# Designing a minibinder against a mycobacterial DUF2283 protein

How does a small protein hold a surface that is partly acidic and partly greasy? Carboxylates give up their water reluctantly unless a polar partner replaces it, while the hydrocarbon beside them calls for a close nonpolar fit. This site on a DUF2283 domain-containing protein from Mycobacterium poses both problems to a 76-residue binder. All structures and binding outcomes here are computed from models of the complex, not measured.

Target sequence: MITLSVDTSVGAAYIQLTDKPVAETVEETPDIQVDFDAAGVVVGIEVLNLAADLPVESLSEKYRFANINDVLALSQVKPAIHASIYSAGPGRGFMQTIQTPIAV

Starting binder: DERTRDLVKSLLRMIRRRQGRPGGSDERIWKIVRRFAEEHDPELLEAIESLGPDTNAEELERIVEAFLARVEAELQ

Folding the sequences together gives this model.
């Protein structure tokens, strides 16, 4: 299950694509860290600035994802972060799970 | 102060998520913790700045946990 955790008080969010352990991390930008499993497949992405752009097309071209549903879920991250900020109000953190609607 | 406790717990959750991740950058985590300390507690800020941006998530956790313990003690 793909989940998004947003903490508005800290200004960070994590999208988890798989349950596999993180074996390696790469800093894509100062605001974005990409986590990989032992096979080099993306397992999650840490966003360390909620205002940062998430370059979904660039990431999908540059890194390996297990399937298309993972890439599609990335496009929902910014809207979901915005929704979390609106729901929580300023300075409040909470976890919100994203379930992708793509069933293939 | 109750709000401060909740903010510190959220900060710890982020720090703990980044522990043990080879190749990750702890400098950005340090900057986030430093900004929090600057806004909330001069003593915490001094401790965080003494670590420097070269630190790691484990050292940051230890300092922030100690701060949480102080905040929780003050609520009692």
């Amino acid at each position: 299950m793909i989940t998004l955790s947003v903490d508005t008080s800290v200004g960070a969010a994590y999208i988890q694509l798989t349950d596999k352990p993180v074996a390696e991390t790469v800093e894509e930008t100062p605001d974005i860290q990409v986590d990989f499993d032992a096979a080099g497949v993306v397992v999650g992405i840490e966003v360390l600035n909620l205002a940062a752009d998430l370059p979904v097309e660039s990431l999908s071209e540059k890194y390996r994802f297990a399937n298309i549903n993972d890439v599609l879920a990335l496009s929902q991250v910014k809207p979901a972060i915005h929704a979390s900020i609106y729901s929580a109000g300023p300075g409040r953190g909470f976890m919100q799970t994203i379930q992708t609607p793509i069933a293939v | 102060d109750e709000r401060t406790r909740d903010l510190v717990k959220s900060l710890l959750r982020m720090i703990r998520r980044r522990q043990g991740r080879p190749g990750g950058s702890d400098e950005r985590i340090w900057k986030i913790v430093r900004r929090f300390a600057e806004e909330h507690d001069p003593e915490l800020l001094e401790a965080i700045e003494s670590l420097g941006p070269d630190t790691n998530a484990e050292e940051l956790e230890r300092i922030v946990e100690a701060f949480l313990a102080r905040v929780e003690a003050e609520l009692q």

The target's strands present acidic D7, D35 and E46 along with A12 and Y14, and its loops supply V10, V22, L48 and acidic D31. The binder meets them with its first two helices and the loop between. Each step is compared with the parent sequence, meaning the best design so far.

## Step 1

Q: In the binder's first helix, R3 has no steady target contact and R13 forms a salt bridge with target D7. Is R3G+R13W predicted to outperform the parent sequence?

A: No, it is predicted to underperform badly, and no reliable bound structure emerges. Tryptophan cannot replace the charge pair and glycine may loosen the helix, so either change could be responsible.

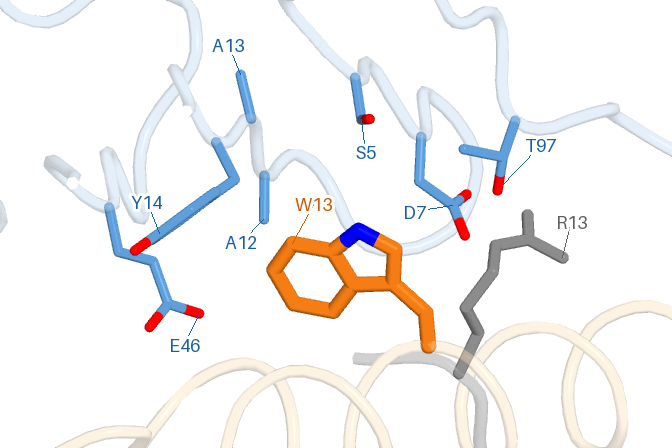
R13W near target D7, Y14 and E46, with the old side chain gray, the new one orange and target residues blue. Dashes in these pictures mark polar contacts in a single prediction; the text counts only contacts that most of the models share.

## Step 2

Q: R13E alone reverses the binder charge that pairs with target D7. Would dropping it mean missing a better predicted binder?

A: No, drop it; predicted binding declines sharply, leaving the binder's placement uncertain. Glutamate probably repels D7, which suggests that this position needs its positive charge.

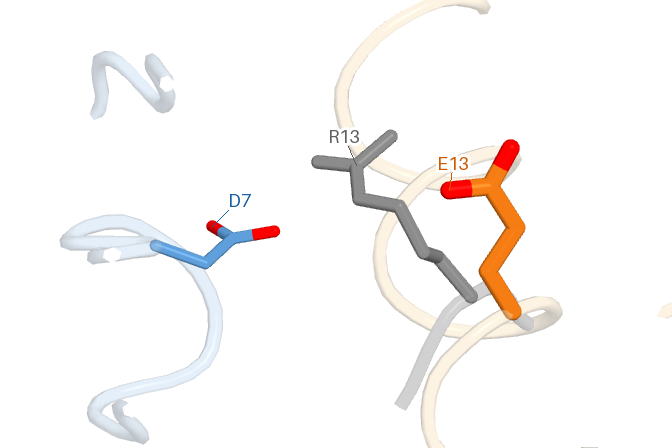
R13E beside target D7.

## Step 3

Q: In the first helix, binder R3 has no lasting contact, while R18 bridges to target D35 and E46, rests against E46 and hydrogen-bonds to Q33. R3L+R18F: keep or toss?

A: Toss; predicted binding worsens greatly, with no dependable docking. A phenyl ring offers those carboxylates neither charge nor hydrogen bonds, a likely cause, though R3L is not tested separately.

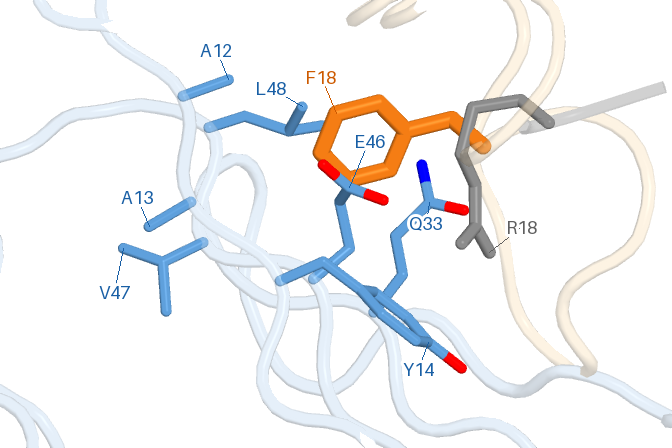
R18F overlaid on the parent's pose, near target Y14, Q33 and E46.

## Step 4

Q: Binder L7, in the first helix, grazes target S9. Binder R21, in the loop, lies against target V22 and D35 and pairs with the latter's charge. What does L7H+R21T do to predicted affinity?

A: It lowers it, and the model settles on no clear arrangement. Threonine is short and neutral, so losing the D35 salt bridge is plausible, but histidine may contribute too.

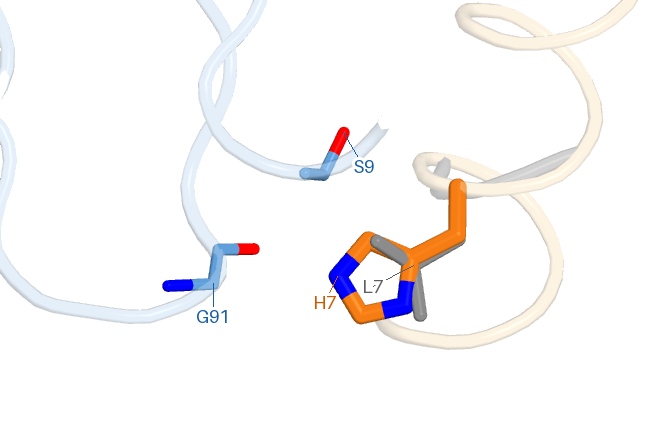
L7H overlaid on the parent's pose, near target S9 and G91.

## Step 5

Q: G23, in the binder's loop, only brushes target T25, V26 and E27. Is the G23E variant predicted to bind less or more avidly than the parent sequence?

A: Less avidly, in the prediction, and without a well-defined position. The new carboxylate may be unwelcome near target E27, or the loop may need backbone angles that glycine adopts most easily.

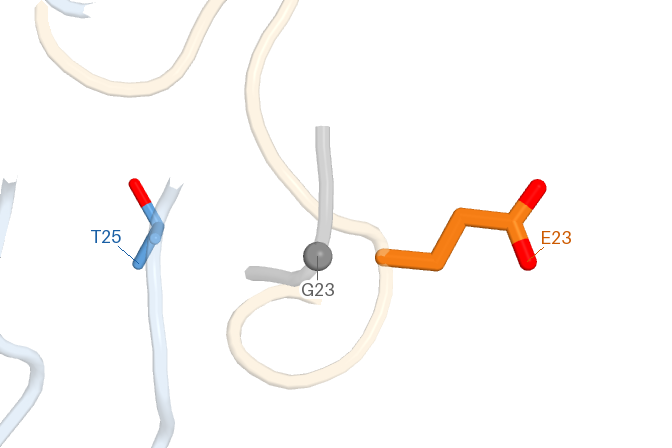
G23E overlaid on the parent's pose, beside target T25.

## Step 6

Q: Binder G24, in the loop, skims target T25 and Q33, and I29, in the second helix, leans on target L48. Would G24S+I29V be a gain or a loss?

A: A predicted loss, with the docking unresolved. Serine may restrict the loop, and valine shortens a nonpolar side chain. The two effects cannot be separated, and the starting design remains the parent.

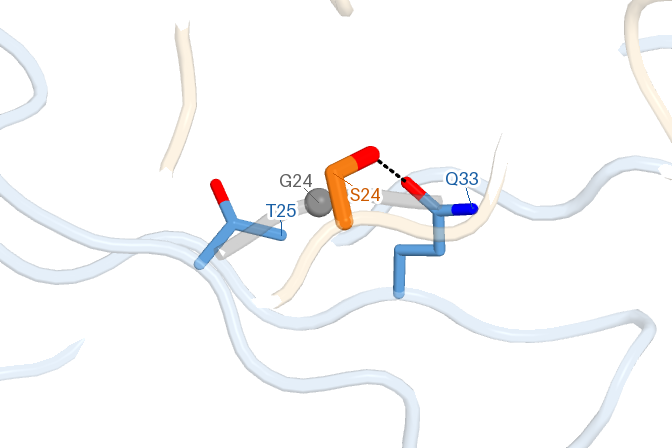
G24S near target T25 and Q33.

## Step 7

Q: Binder R28, in the second helix, forms a salt bridge with target D31, sits against L48 and hydrogen-bonds to its backbone. Binder I63, in the fourth helix, has no steady target contact. Is R28K+I63V predicted to outperform the parent sequence?

A: Yes, it outperforms in the model and becomes the parent. K28 keeps the D31 salt bridge and L48 packing but not the backbone hydrogen bond. Elsewhere, binder R17 gains a salt bridge with target D7, and R18 lets go of target Q33. Lysine's charged tip and hydrocarbon stem seem sufficient here, although neither change can claim the gain alone.

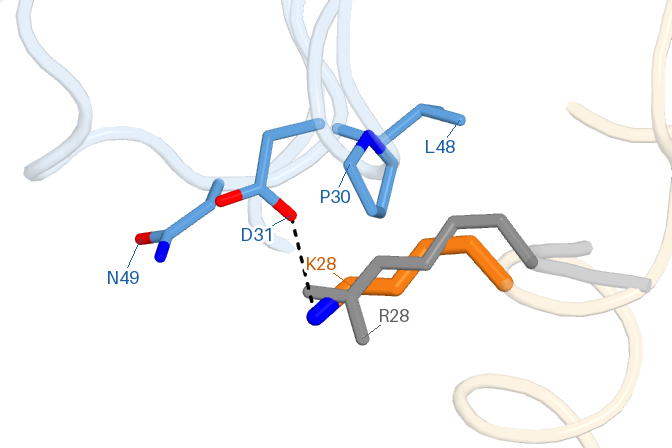
R28K among target P30, D31, L48 and N49.

## Step 8

Q: In this parent, binder R3 lightly touches target G93 and F94. Would leaving R3E off the panel mean missing a better predicted binder?

A: No, it is predicted to bind about the same, so the parent stays. E3 makes no lasting contact, binder L7 and S10 leave target M95, and R13 loses a hydrogen bond to target T97. These contacts appear dispensable. Tolerance of a charge reversal also suggests that position 3 is the lesser suspect in steps 1 and 3.

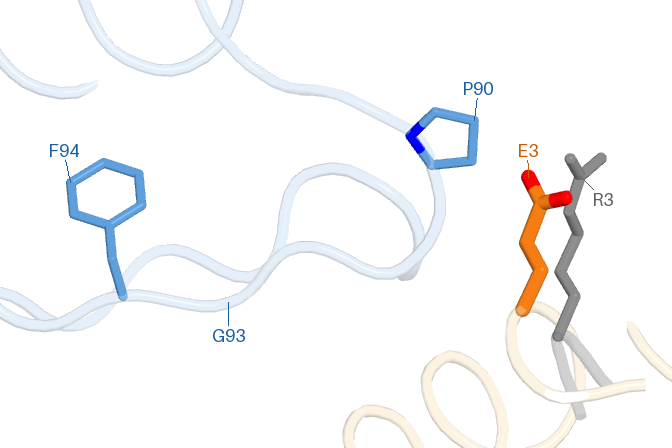
R3E near target P90, G93 and F94.

## Step 9

Q: Binder L7 now rests on target M95. L7A: keep or toss?

A: Either; predicted binding is essentially unaffected, and the parent keeps leucine. A7 just reaches target S9. Binder R18 regains its hydrogen bond to target Q33, while binder S10, M14 and S25 lose contacts with target M95, A12 and E27, respectively. A large side chain seems unnecessary at position 7.

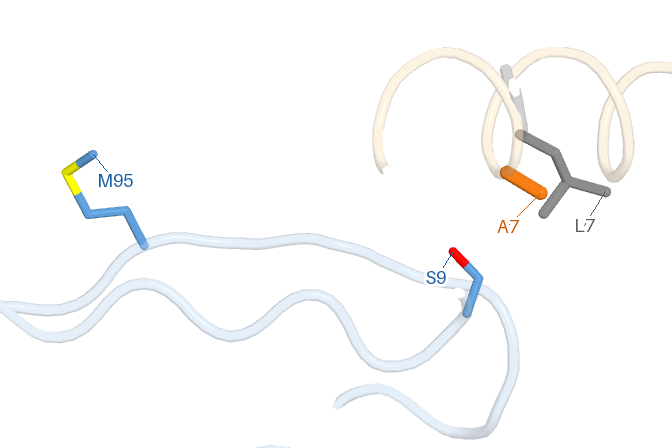
L7A near target S9 and M95.

## Step 10

Q: Binder M14, in the first helix, nestles against target V10 and A12. What does M14L do to predicted affinity?

A: It raises predicted affinity, and the change is carried forward. L14 retains V10 and A12 and also reaches target L48. Binder L7 settles against target S9 and S10 hydrogen-bonds to target D7, while packing against target M95 and T97 falls away. Branched, less flexible leucine probably fits this nonpolar patch better than methionine does.

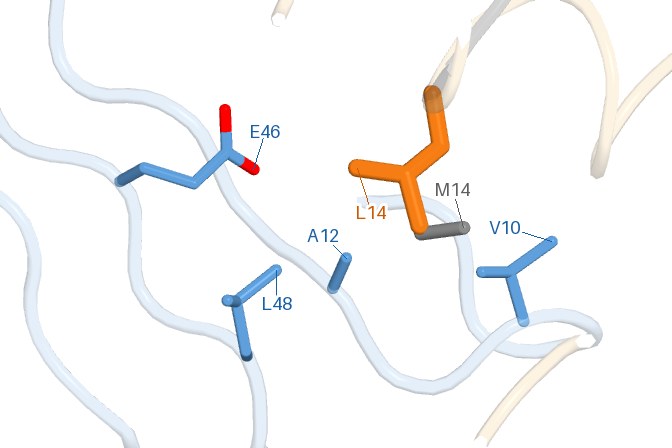
M14L among target V10, A12, E46 and L48.

## Step 11

Q: Binder R17, in the first helix, lies along target Y14 and forms a salt bridge with E46. Binder R21 still engages target V22 and D35. Is R17I+R21H predicted to bind less or more avidly?

A: Far less avidly, by prediction, and no credible complex appears. Isoleucine is nonpolar and histidine is mostly neutral, so the acidic strands probably lose partners at both positions.

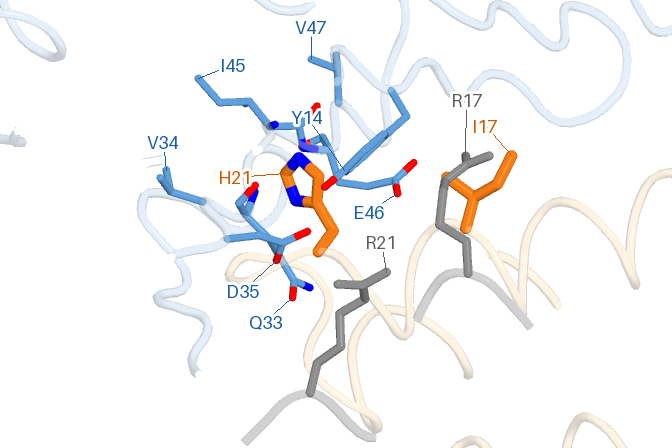
R17I+R21H overlaid on the parent's pose, near target Y14, D35 and E46.

## Step 12

Q: R17Y alone replaces the binder arginine that meets target Y14 and E46. Would it be a gain or a loss?

A: A large predicted loss, with no trustworthy placement. Tyrosine could in principle stack on Y14, but it cannot form a salt bridge with E46. Like isoleucine, it lacks the charge this position appears to need.

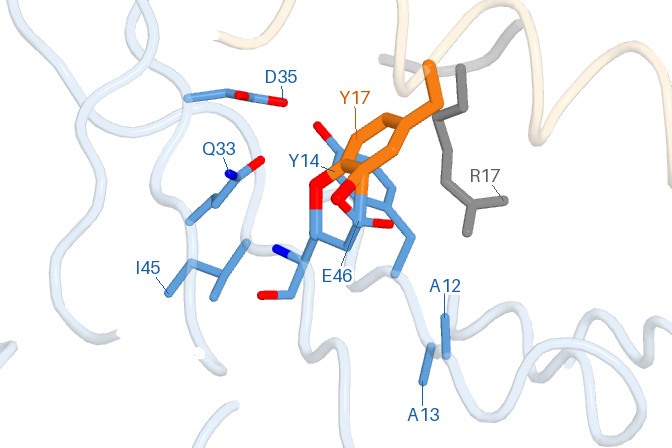
R17Y near target Y14, D35 and E46.

## Step 13

Q: R21H alone alters the binder loop residue that covers target V22 and pairs with D35. Is it predicted to outperform the parent sequence?

A: No, it underperforms by a wide margin in the model. H21 only grazes V22, the salt bridge disappears and the binder shifts. Binder S10 and F36 come to rest on target V10, but L14 loses target A12 and L48, and L7 loses target S9. Arginine's reach and charge seem to hold the wider interface in register.

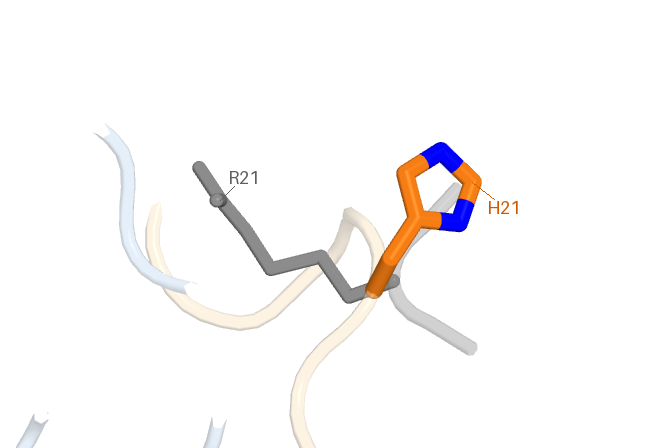
R21H, with the old binder overlaid on the new pose and no target residue close enough to draw.

## Step 14

Q: Binder R3 again has no steady contact, while R18 pairs with target D35 and E46 and presses against E46. Would dropping R3M+R18Y mean missing a better predicted binder?

A: No, drop it; predicted binding falls steeply and the bound geometry is unclear. Tyrosine's hydroxyl is probably a poor substitute for a positive charge between carboxylates, although R3M is not isolated.

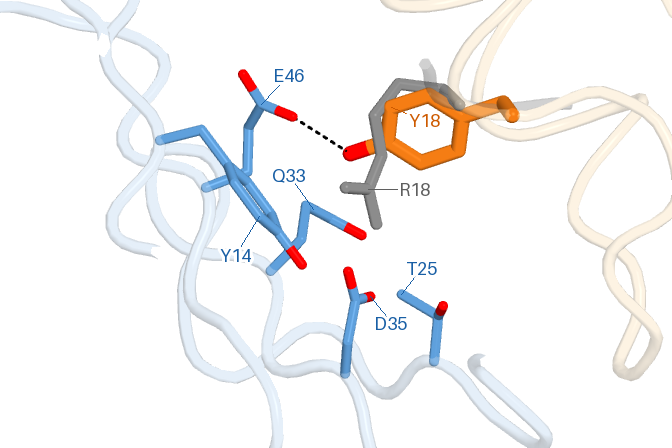
R18Y near target Q33, D35 and E46.

## Step 15

Q: R18Q alone puts a neutral amide where the binder's arginine bridges target D35 and E46. Keep or toss?

A: Toss; predicted binding is much worse, again without a convincing complex. Glutamine can donate hydrogen bonds but is shorter and uncharged. Polarity alone seems insufficient, consistent with the phenylalanine and tyrosine variants.

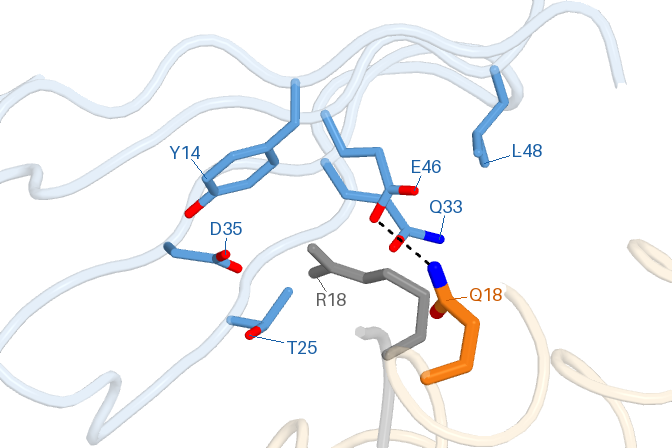
R18Q near target Q33, D35, E46 and L48.

## Step 16

Q: Binder I29, in the second helix, still leans on target L48. What does I29T do to predicted affinity?

A: It raises it in the model, giving a new parent. T29 makes only glancing contact with L48, and binder L7 no longer sits against target S9. The contacts do not explain the gain. Isoleucine's bulk is apparently unnecessary, which casts suspicion on G24S in step 6, though valine and threonine need not behave alike.

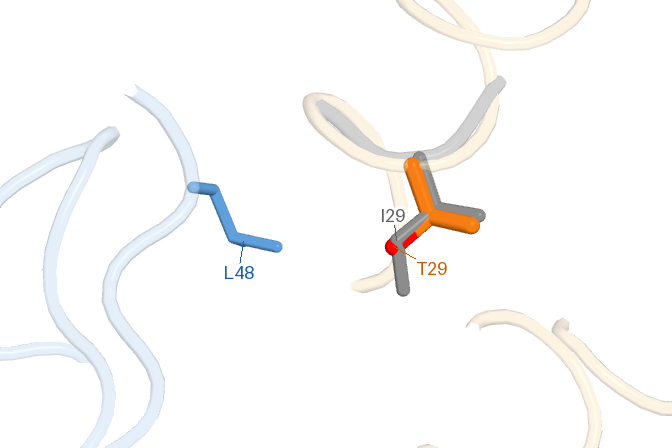
I29T beside target L48.

## Step 17

Q: Binder R21 retains its contacts with target V22 and D35, while F67, in the fourth helix, has none that persist. Is R21A+F67A predicted to bind less or more avidly?

A: Much less avidly, according to the model, which cannot place it reliably. Alanine offers no charge to D35, and removing the phenylalanine could also weaken the binder's fold.

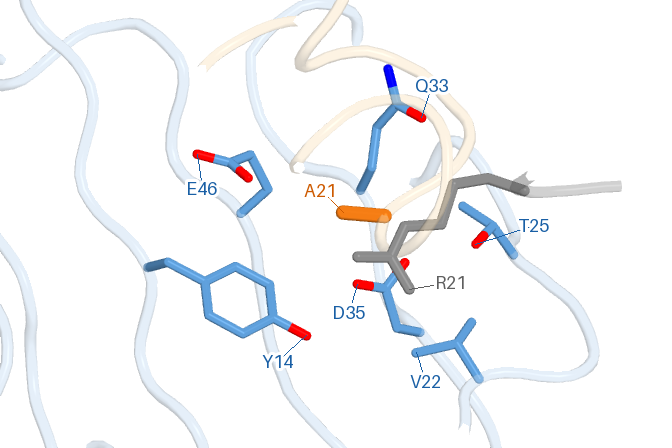
R21A overlaid on the parent's pose, near target V22, D35 and E46.

## Step 18

Q: R21A+E61A trims the binder arginine facing target V22 and D35, along with a fourth-helix glutamate that has no steady target contact. Would it be a gain or a loss?

A: A large predicted loss, with no firm binding mode. R21A is never tested alone, but its presence here and in step 17, together with the R21H result, points to the missing arginine.

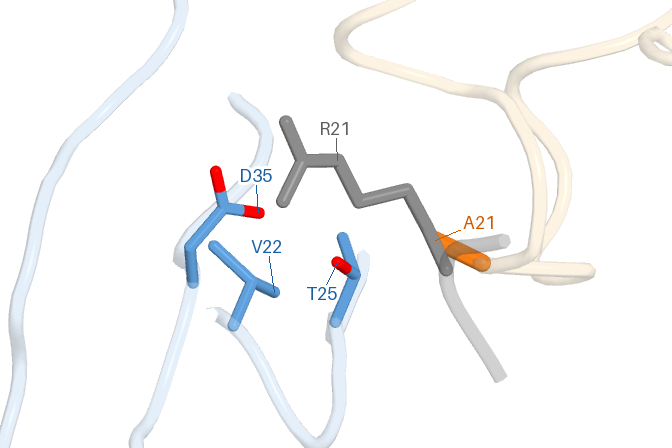
R21A near target V22, T25 and D35.

## The resulting design

The best design comes from step 16 and carries M14L+R28K+I29T+I63V. It is predicted to bind far better than the starting binder, with a confidently modelled interface.

Final binder: DERTRDLVKSLLRLIRRRQGRPGGSDEKTWKIVRRFAEEHDPELLEAIESLGPDTNAEELERVVEAFLARVEAELQ

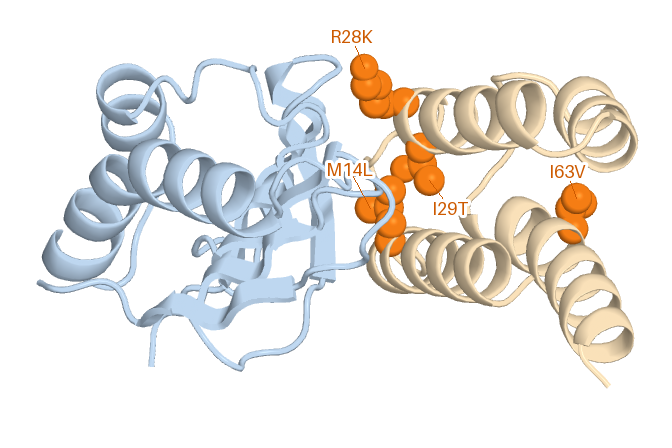
The final complex, with the target pale blue, the binder pale orange and side chains that differ from the start as orange spheres.

## What this target wants

The predictions favor long, positive side chains facing the target's acids: binder R13 at target D7, R17 at E46 and Y14, R18 between D35 and E46, and R21 at D35 and V22. At binder position 28, lysine serves target D31 well.

Beside these charges, they favor leucine at binder position 14, touching target V10, A12 and L48, flanked by binder L11 on V10 and I32 on L48. Smaller, polar threonine is preferred to isoleucine at position 29, while positions 3 and 7 show some latitude. In the modelled loop, binder P22 hydrogen-bonds backbone to backbone with target T25, and S25 makes a backbone hydrogen bond with target Q33.

The predictions argue against neutral, aromatic or acidic replacements for arginines 13, 17, 18 and 21, and against glutamate at position 23. Less certainly, they favor keeping glycine at 24.